# Substitutions in a nanobody against a colicin D immunity protein domain

The starting design is a 124-residue nanobody (VHH) that rests all three CDR loops on the helices and loops of its target, a bacterial protein containing a colicin D immunity protein domain. Structures and binding outcomes here are all model predictions, with no assay behind them.

Target: MNLNEFKDCLAKIRENKENRAAQVQNFQNKIWNDEFDNMPENEKEILRTLAYDLDYYEPAQELRSEDPSYYGDERLVLEIEKVLSLL

Starting design: QVQLVESGGGSVQAGGSLRLSCAASGSTFSYLRMAWFRQAPGKGREGVAVIGRTTHYADAVKGRFTISQDNAKNTLYLQMNSLKPEDTAMYYCAARPPGGRLYGLLEDEEYDYWGQGTQVTVSS

Folding the sequences together gives this model.
Amino acid sequence: MNLNEFKDCLAKIRENKENRAAQVQNFQNKIWNDEFDNMPENEKEILRTLAYDLDYYEPAQELRSEDPSYYGDERLVLEIEKVLSLL
Amino acid sequence: QVQLVESGGGSVQAGGSLRLSCAASGSTFSYLRMAWFRQAPGKGREGVAVIGRTTHYADAVKGRFTISQDNAKNTLYLQMNSLKPEDTAMYYCAARPPGGRLYGLLEDEEYDYWGQGTQVTVSS
């Protein structure tokens, strides 16, 4: 995927609550499978940092008790907005 | 694949300190989720410490052990202070790839990569 395709992917996750957890997993899979196309290293690193942090995204509130770092949809949207502003 | 090699084990008297190291090889060290486990003779393997956004420790080692990580050196550390005879065990470095859910942070079945271990022996 190129940079614009990654931006579109993140924008869809931000705007569409339906199947959001599956979309997050798909984004993470593309990052960890190194599916970058003509991307600068700095932008790759920004995306990798987000994908790493998304391991703490847990939409089911009852599953967040093990670690205070787990977060839900509200913070997910804020983290995506931060990343989109950096790309 | 990831290779993990532990070092820093040895024999020490109770009250002493040791620092364990785990050298990781592979292109993705800074994105691995890493932990220390231990196994005493005749016992199951138990989680000791996990490093992440927050750190997690087994109750038996809280306040005495500190897990840390140096991404520039691809190395995980376990600083062990105030050692007790019950800390005697083979200590293992373990890692899991990112992208999985962070359940059972101290459960050994959640980790894919393991070192061969380093022996720590604490005499009274």

Numbering is sequential along each chain, not antibody-style. In CDR1, Tyr31 lies against the target's Trp32, Arg48 and Tyr52, while Arg33 pairs with its Asp55. From CDR2, Arg53 pairs with the target's Asp53, and Thr54 and His56 hydrogen-bond to its Asp67. CDR3 reaches the target's Trp32, Asp55, Glu58, Glu66 and Tyr70.

Every substitution is in the binder, and each mutant is compared with the working design, the best so far.

## Leucine 102 to serine

This mutant is predicted to be deleterious. Leu102 packs against the target's Asp55, Tyr56 and Tyr70, and its backbone hydrogen-bonds to Tyr70. Serine, which yields no reliable pose, is probably too small and polar for these aromatic neighbors.

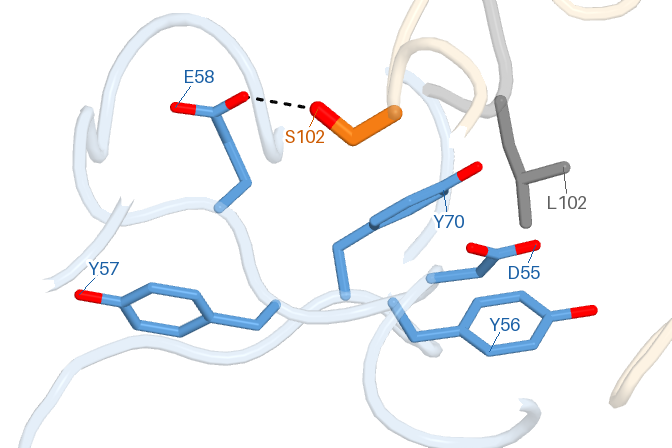
Leucine 102 to serine near target Asp55, Tyr56 and Tyr70, with the old side chain gray, the new one orange and target residues blue. Only one of the repeated predictions is pictured each time, with dashes for its possible hydrogen bonds; the text follows the consensus of the predictions, so the two can differ.

## Arginine 53 to aspartate, glycine 100 to proline

The pair underperforms in silico and cannot be placed confidently. Aspartate replaces the salt bridge to the target's Asp53 with a like charge. Gly100 only grazes the target's Asp55, but proline could strain CDR3, so either substitution may be responsible.

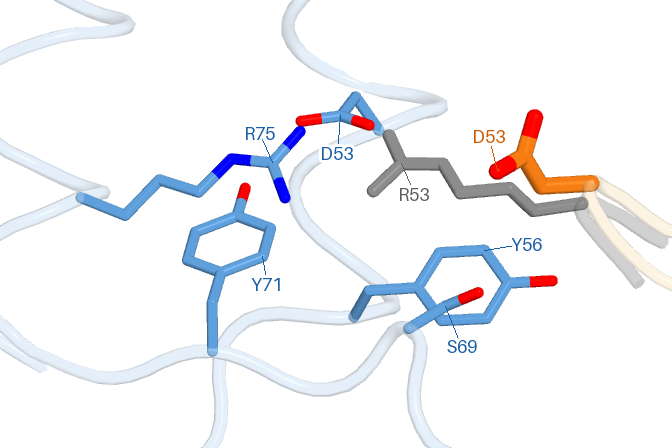
Arginine 53 to aspartate, overlaid on the earlier pose, near target Asp53, Tyr56 and Arg75.

## Arginine 33 to tryptophan, arginine 53 to histidine

Together these are computed to be unfavorable, with an uncertain pose. The arginines form salt bridges to the target's Asp55 and Asp53, and neither ring is likely to be charged. Tryptophan may also crowd the target's Tyr52.

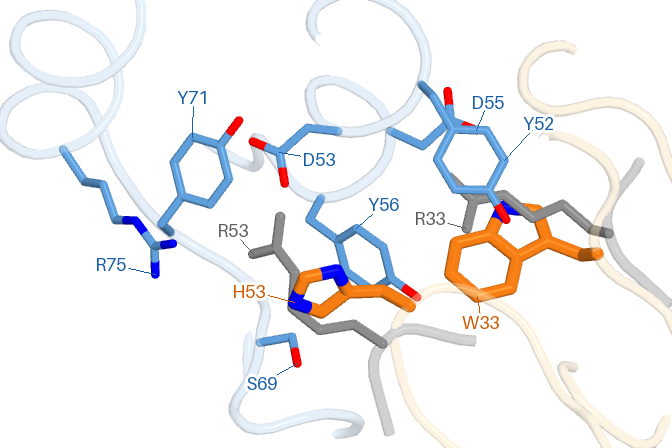
Arginine 33 to tryptophan and arginine 53 to histidine, overlaid on the earlier pose, near target Tyr52, Asp53 and Asp55.

## Tyrosine 31 to methionine

Methionine is predicted to be deleterious here. Tyr31 packs among the target's Trp32, Arg48 and Tyr52 and hydrogen-bonds to its Glu45. The mutant has no dependable pose, suggesting that a hydrophobic chain cannot replace a flat ring with a hydroxyl.

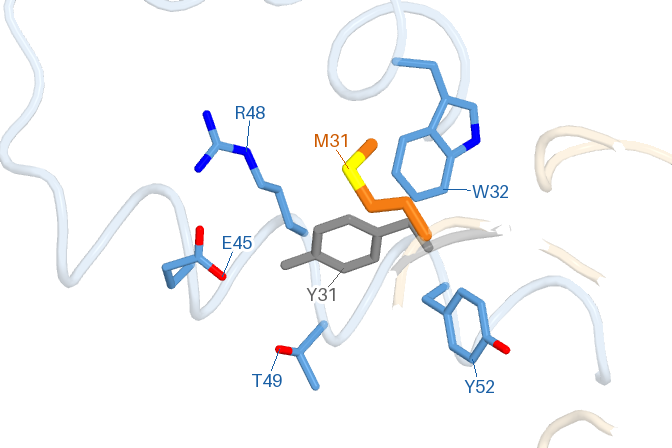
Tyrosine 31 to methionine near target Trp32, Glu45, Arg48 and Tyr52.

## Tyrosine 31 to glycine

This substitution also underperforms in silico. Glycine leaves no side chain to pack or hydrogen-bond, which plausibly explains why the model cannot settle on a pose.

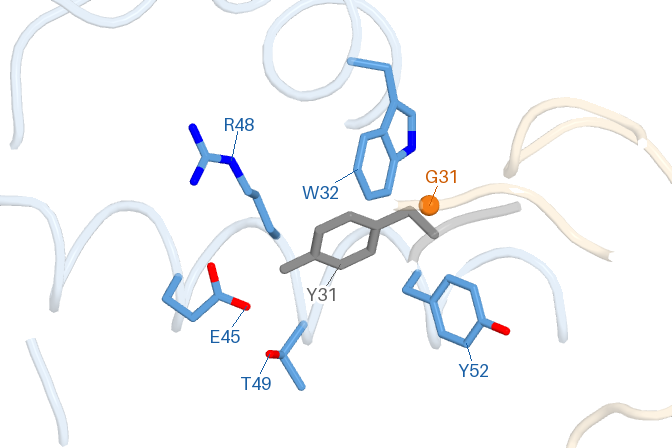
Tyrosine 31 to glycine, overlaid on the earlier pose, near target Trp32, Glu45 and Tyr52.

## Arginine 101 to histidine

The result is computed to be unfavorable, and the docking is uncertain. Arg101 forms a salt bridge with the target's Glu58, which the shorter, mostly neutral histidine is unlikely to maintain.

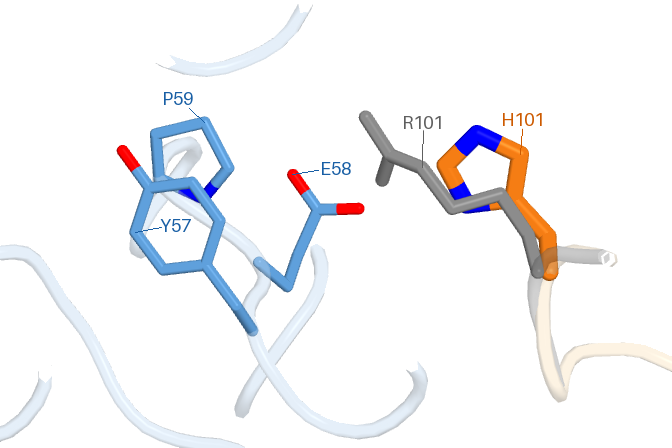
Arginine 101 to histidine near target Tyr57, Glu58 and Pro59.

## Glycine 52 to methionine, glycine 100 to threonine

This mutant outperforms in silico and becomes the working design. Before and after, position 52 only brushes the target's Tyr56 and position 100 its Asp55, so the contacts do not explain the gain. Replacing glycines may steady the loops, but neither substitution can be credited alone.

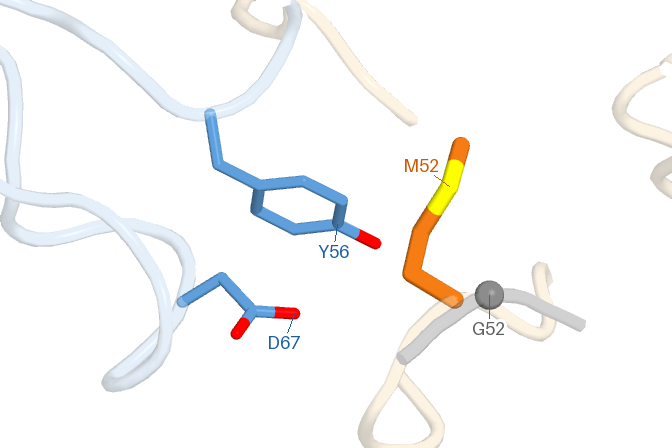
Glycine 52 to methionine near target Tyr56 and Asp67.

## Arginine 33 to leucine, arginine 53 to proline

The combination is predicted to be strongly deleterious, with no credible pose. Neither residue can pair with the target's Asp55 or Asp53. Proline also constrains a stretch of backbone that hydrogen-bonds to the target's Tyr56.

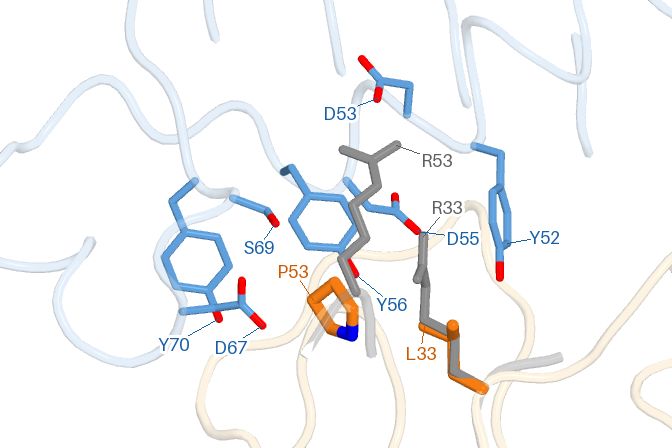
Arginine 33 to leucine and arginine 53 to proline, overlaid on the earlier pose, near target Asp53, Asp55 and Tyr56.

## Arginine 33 to methionine, methionine 52 to valine

These underperform badly in silico, leaving the pose unresolved. Met33 approaches arginine's length but offers the target's Asp55 no polar partner. That is a likely cost, although branched Val52, near the target's Tyr56, could contribute.

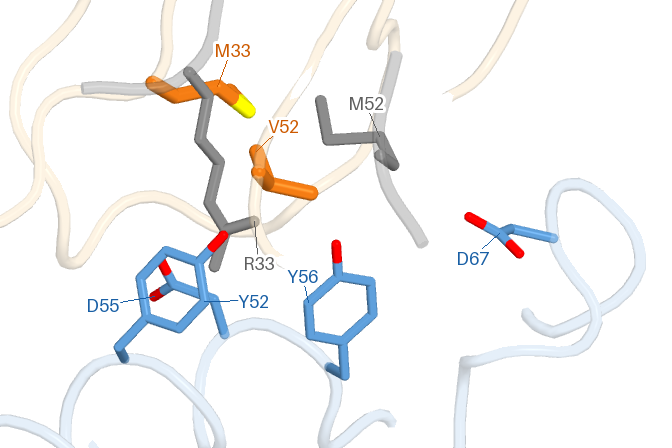
Arginine 33 to methionine and methionine 52 to valine near target Tyr52, Asp55 and Tyr56.

## Arginine 53 to glutamate, tyrosine 103 to asparagine

This pairing is computed to be unfavorable. Glu53 keeps the contacts with the target's Tyr56 and Ser69 and avoids a like charge beside its Arg75, but loses the salt bridge to its Asp53, which may matter more. Position 103 still only skims the target's Glu66 and Tyr70, while the binder's Pro98 stops packing against target Tyr52.

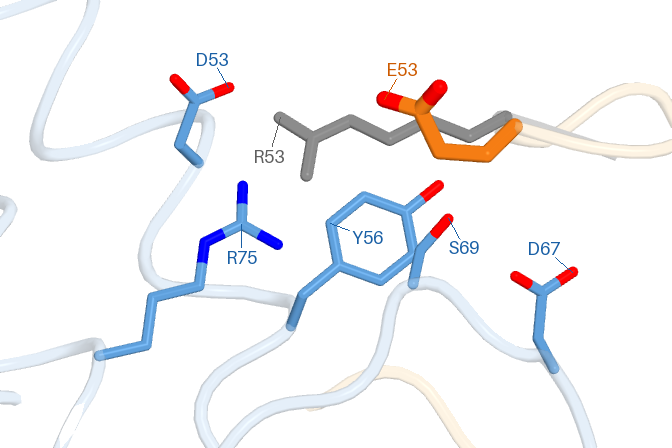
Arginine 53 to glutamate near target Asp53, Tyr56, Ser69 and Arg75.

## Leucine 102 to isoleucine, tyrosine 103 to leucine

The mutant is predicted to be neutral and is not carried forward. Ile102 reproduces leucine's packing and backbone hydrogen bond, so a similarly sized aliphatic residue appears to suffice. Leu103 makes only glancing contact with the target's Leu63, Glu66 and Tyr70.

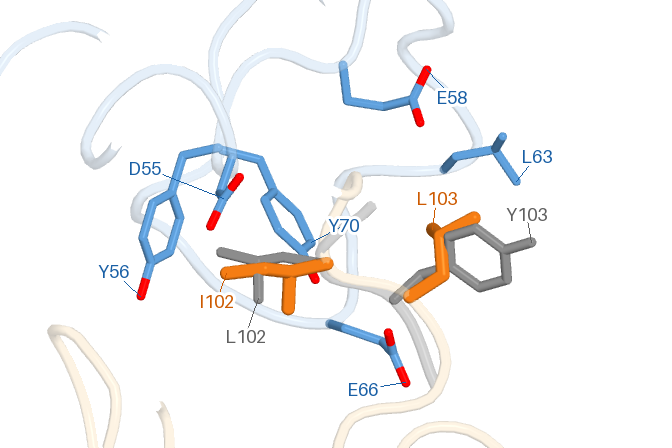
Leucine 102 to isoleucine and tyrosine 103 to leucine near target Tyr56, Leu63 and Tyr70.

## Arginine 101 to serine, tyrosine 103 to asparagine

Jointly these are computed to be highly unfavorable, with no trustworthy pose. Asn103 appeared earlier in a mutant that still docked, so suspicion falls on Ser101, which cannot form the salt bridge to the target's Glu58.

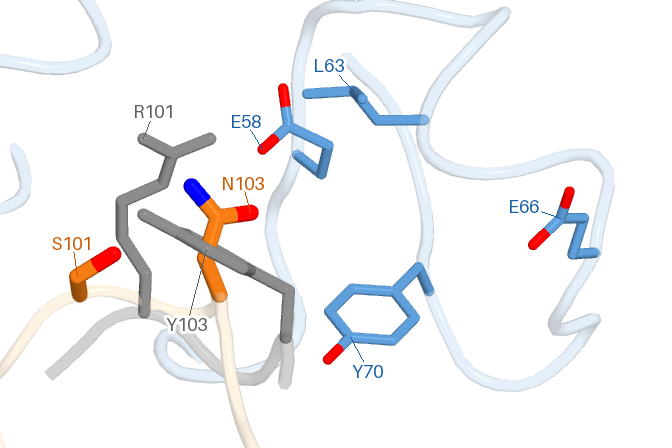
Arginine 101 to serine and tyrosine 103 to asparagine near target Glu58, Glu66 and Tyr70.

## Tyrosine 31 to aspartate

Aspartate underperforms by a wide margin in silico, and its placement is unreliable. It removes the ring that packs against the target's Trp32 and Tyr52, and probably brings a negative charge near the target's Glu45.

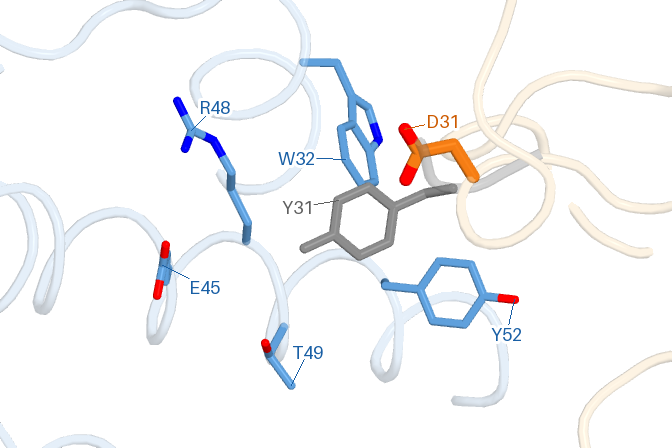
Tyrosine 31 to aspartate near target Trp32, Glu45, Arg48 and Tyr52.

## Tyrosine 31 to arginine, leucine 102 to proline

This mutant is predicted to be deleterious and lacks a convincing pose. Arg31 might reach the target's Glu45 but would neighbor its Arg48. Pro102 could disturb the packing and backbone bond at target Tyr70. The two effects cannot be separated.

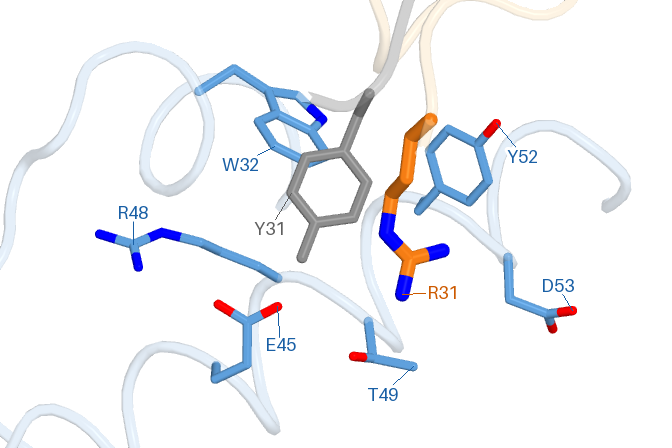
Tyrosine 31 to arginine, overlaid on the earlier pose, near target Trp32, Glu45 and Arg48.

## Arginine 33 to histidine, tyrosine 103 to histidine

The two histidines are predicted to be beneficial, and both enter the working design. His33 packs against the target's Tyr52 and hydrogen-bonds to its Asp55, so a compact polar ring can apparently replace the salt bridge. His103 stays peripheral. The binder's Arg53 gains packing against target Asp53, while Pro98 loses it against target Tyr52. Which substitution supplies the gain is unresolved.

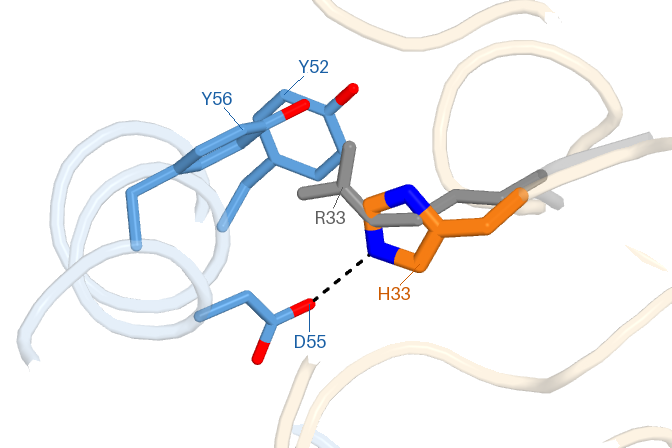
Arginine 33 to histidine near target Tyr52, Asp55 and Tyr56.

## Threonine 55 to glycine

This substitution is computed to be strongly favorable and joins the working design. Thr55 has no stable target contact and Gly55 only grazes the target's Asp67, but the surroundings change. The binder's His33 gains a hydrogen bond to target Tyr52, Met52 packs against target Asp67, and His56 against target Glu66. Meanwhile Arg53 loses its contacts with target Tyr56 and its packing against target Asp53. Glycine's backbone freedom may let CDR2 settle more comfortably.

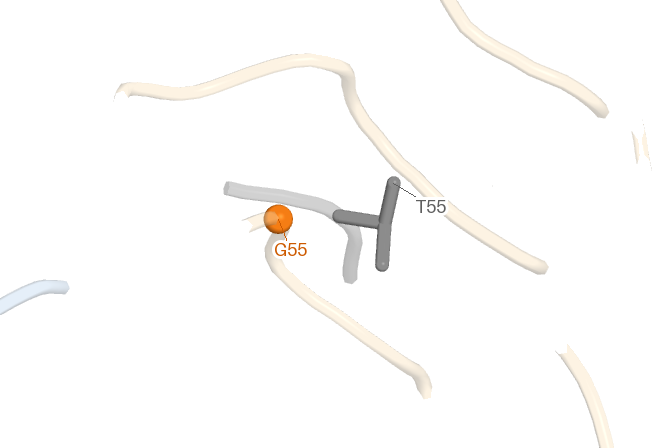
Threonine 55 to glycine, with no target residue near enough to draw.

## Serine 30 to glutamate, methionine 52 to lysine

The mutant underperforms severely in silico. Lys52 gains a salt bridge to the target's Asp67 and a hydrogen bond to its Ser69, and the binder's Leu105 now packs against target Tyr70. However, Glu30 puts a like charge near target Glu45, where serine had no steady contact. The binder's Arg53 and His56 also lose packing against target Ser69 and Glu66, respectively. Repulsion, the cost of burying lysine, or both may outweigh the new bonds.

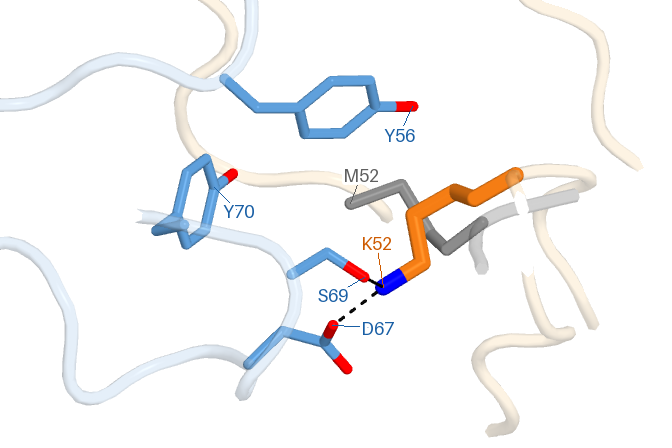
Methionine 52 to lysine near target Tyr56, Asp67, Ser69 and Tyr70.

## The final design and the target's preferences

The best design carries His33, Met52, Gly55, Thr100 and His103. It far outperforms the start in silico, and its interface is modelled with confidence.

Final design: QVQLVESGGGSVQAGGSLRLSCAASGSTFSYLHMAWFRQAPGKGREGVAVIMRTGHYADAVKGRFTISQDNAKNTLYLQMNSLKPEDTAMYYCAARPPGTRLHGLLEDEEYDYWGQGTQVTVSS

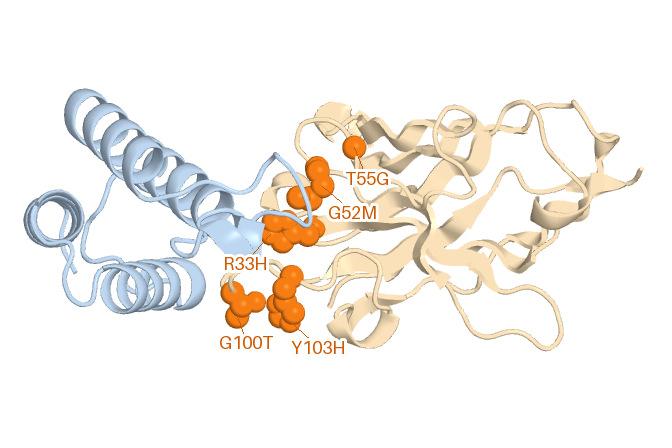
The final complex, with the target pale blue, the binder pale orange and side chains differing from the start as orange spheres.

The predictions favor two packing anchors: tyrosine at binder position 31, against the target's Trp32, Arg48 and Tyr52, and leucine or isoleucine at 102, against its Tyr56 and Tyr70. The target's acids call for arginine at 101 (facing Glu58), probably arginine at 53 (facing Asp53), and a hydrogen-bond donor such as histidine at 33 (facing Asp55).

Glycine is favored at binder position 55, with Met52 and His56 meeting the target's Asp67. The CDR3 backbone adds hydrogen bonds to the target's Asp55 and Glu66, while position 103 appears tolerant.

The predictions argue against small or polar replacements for the anchors, nonpolar residues at 33, and acids near the target's Glu45 or Asp53. Mutants adding proline also fare poorly, though each carries a second substitution.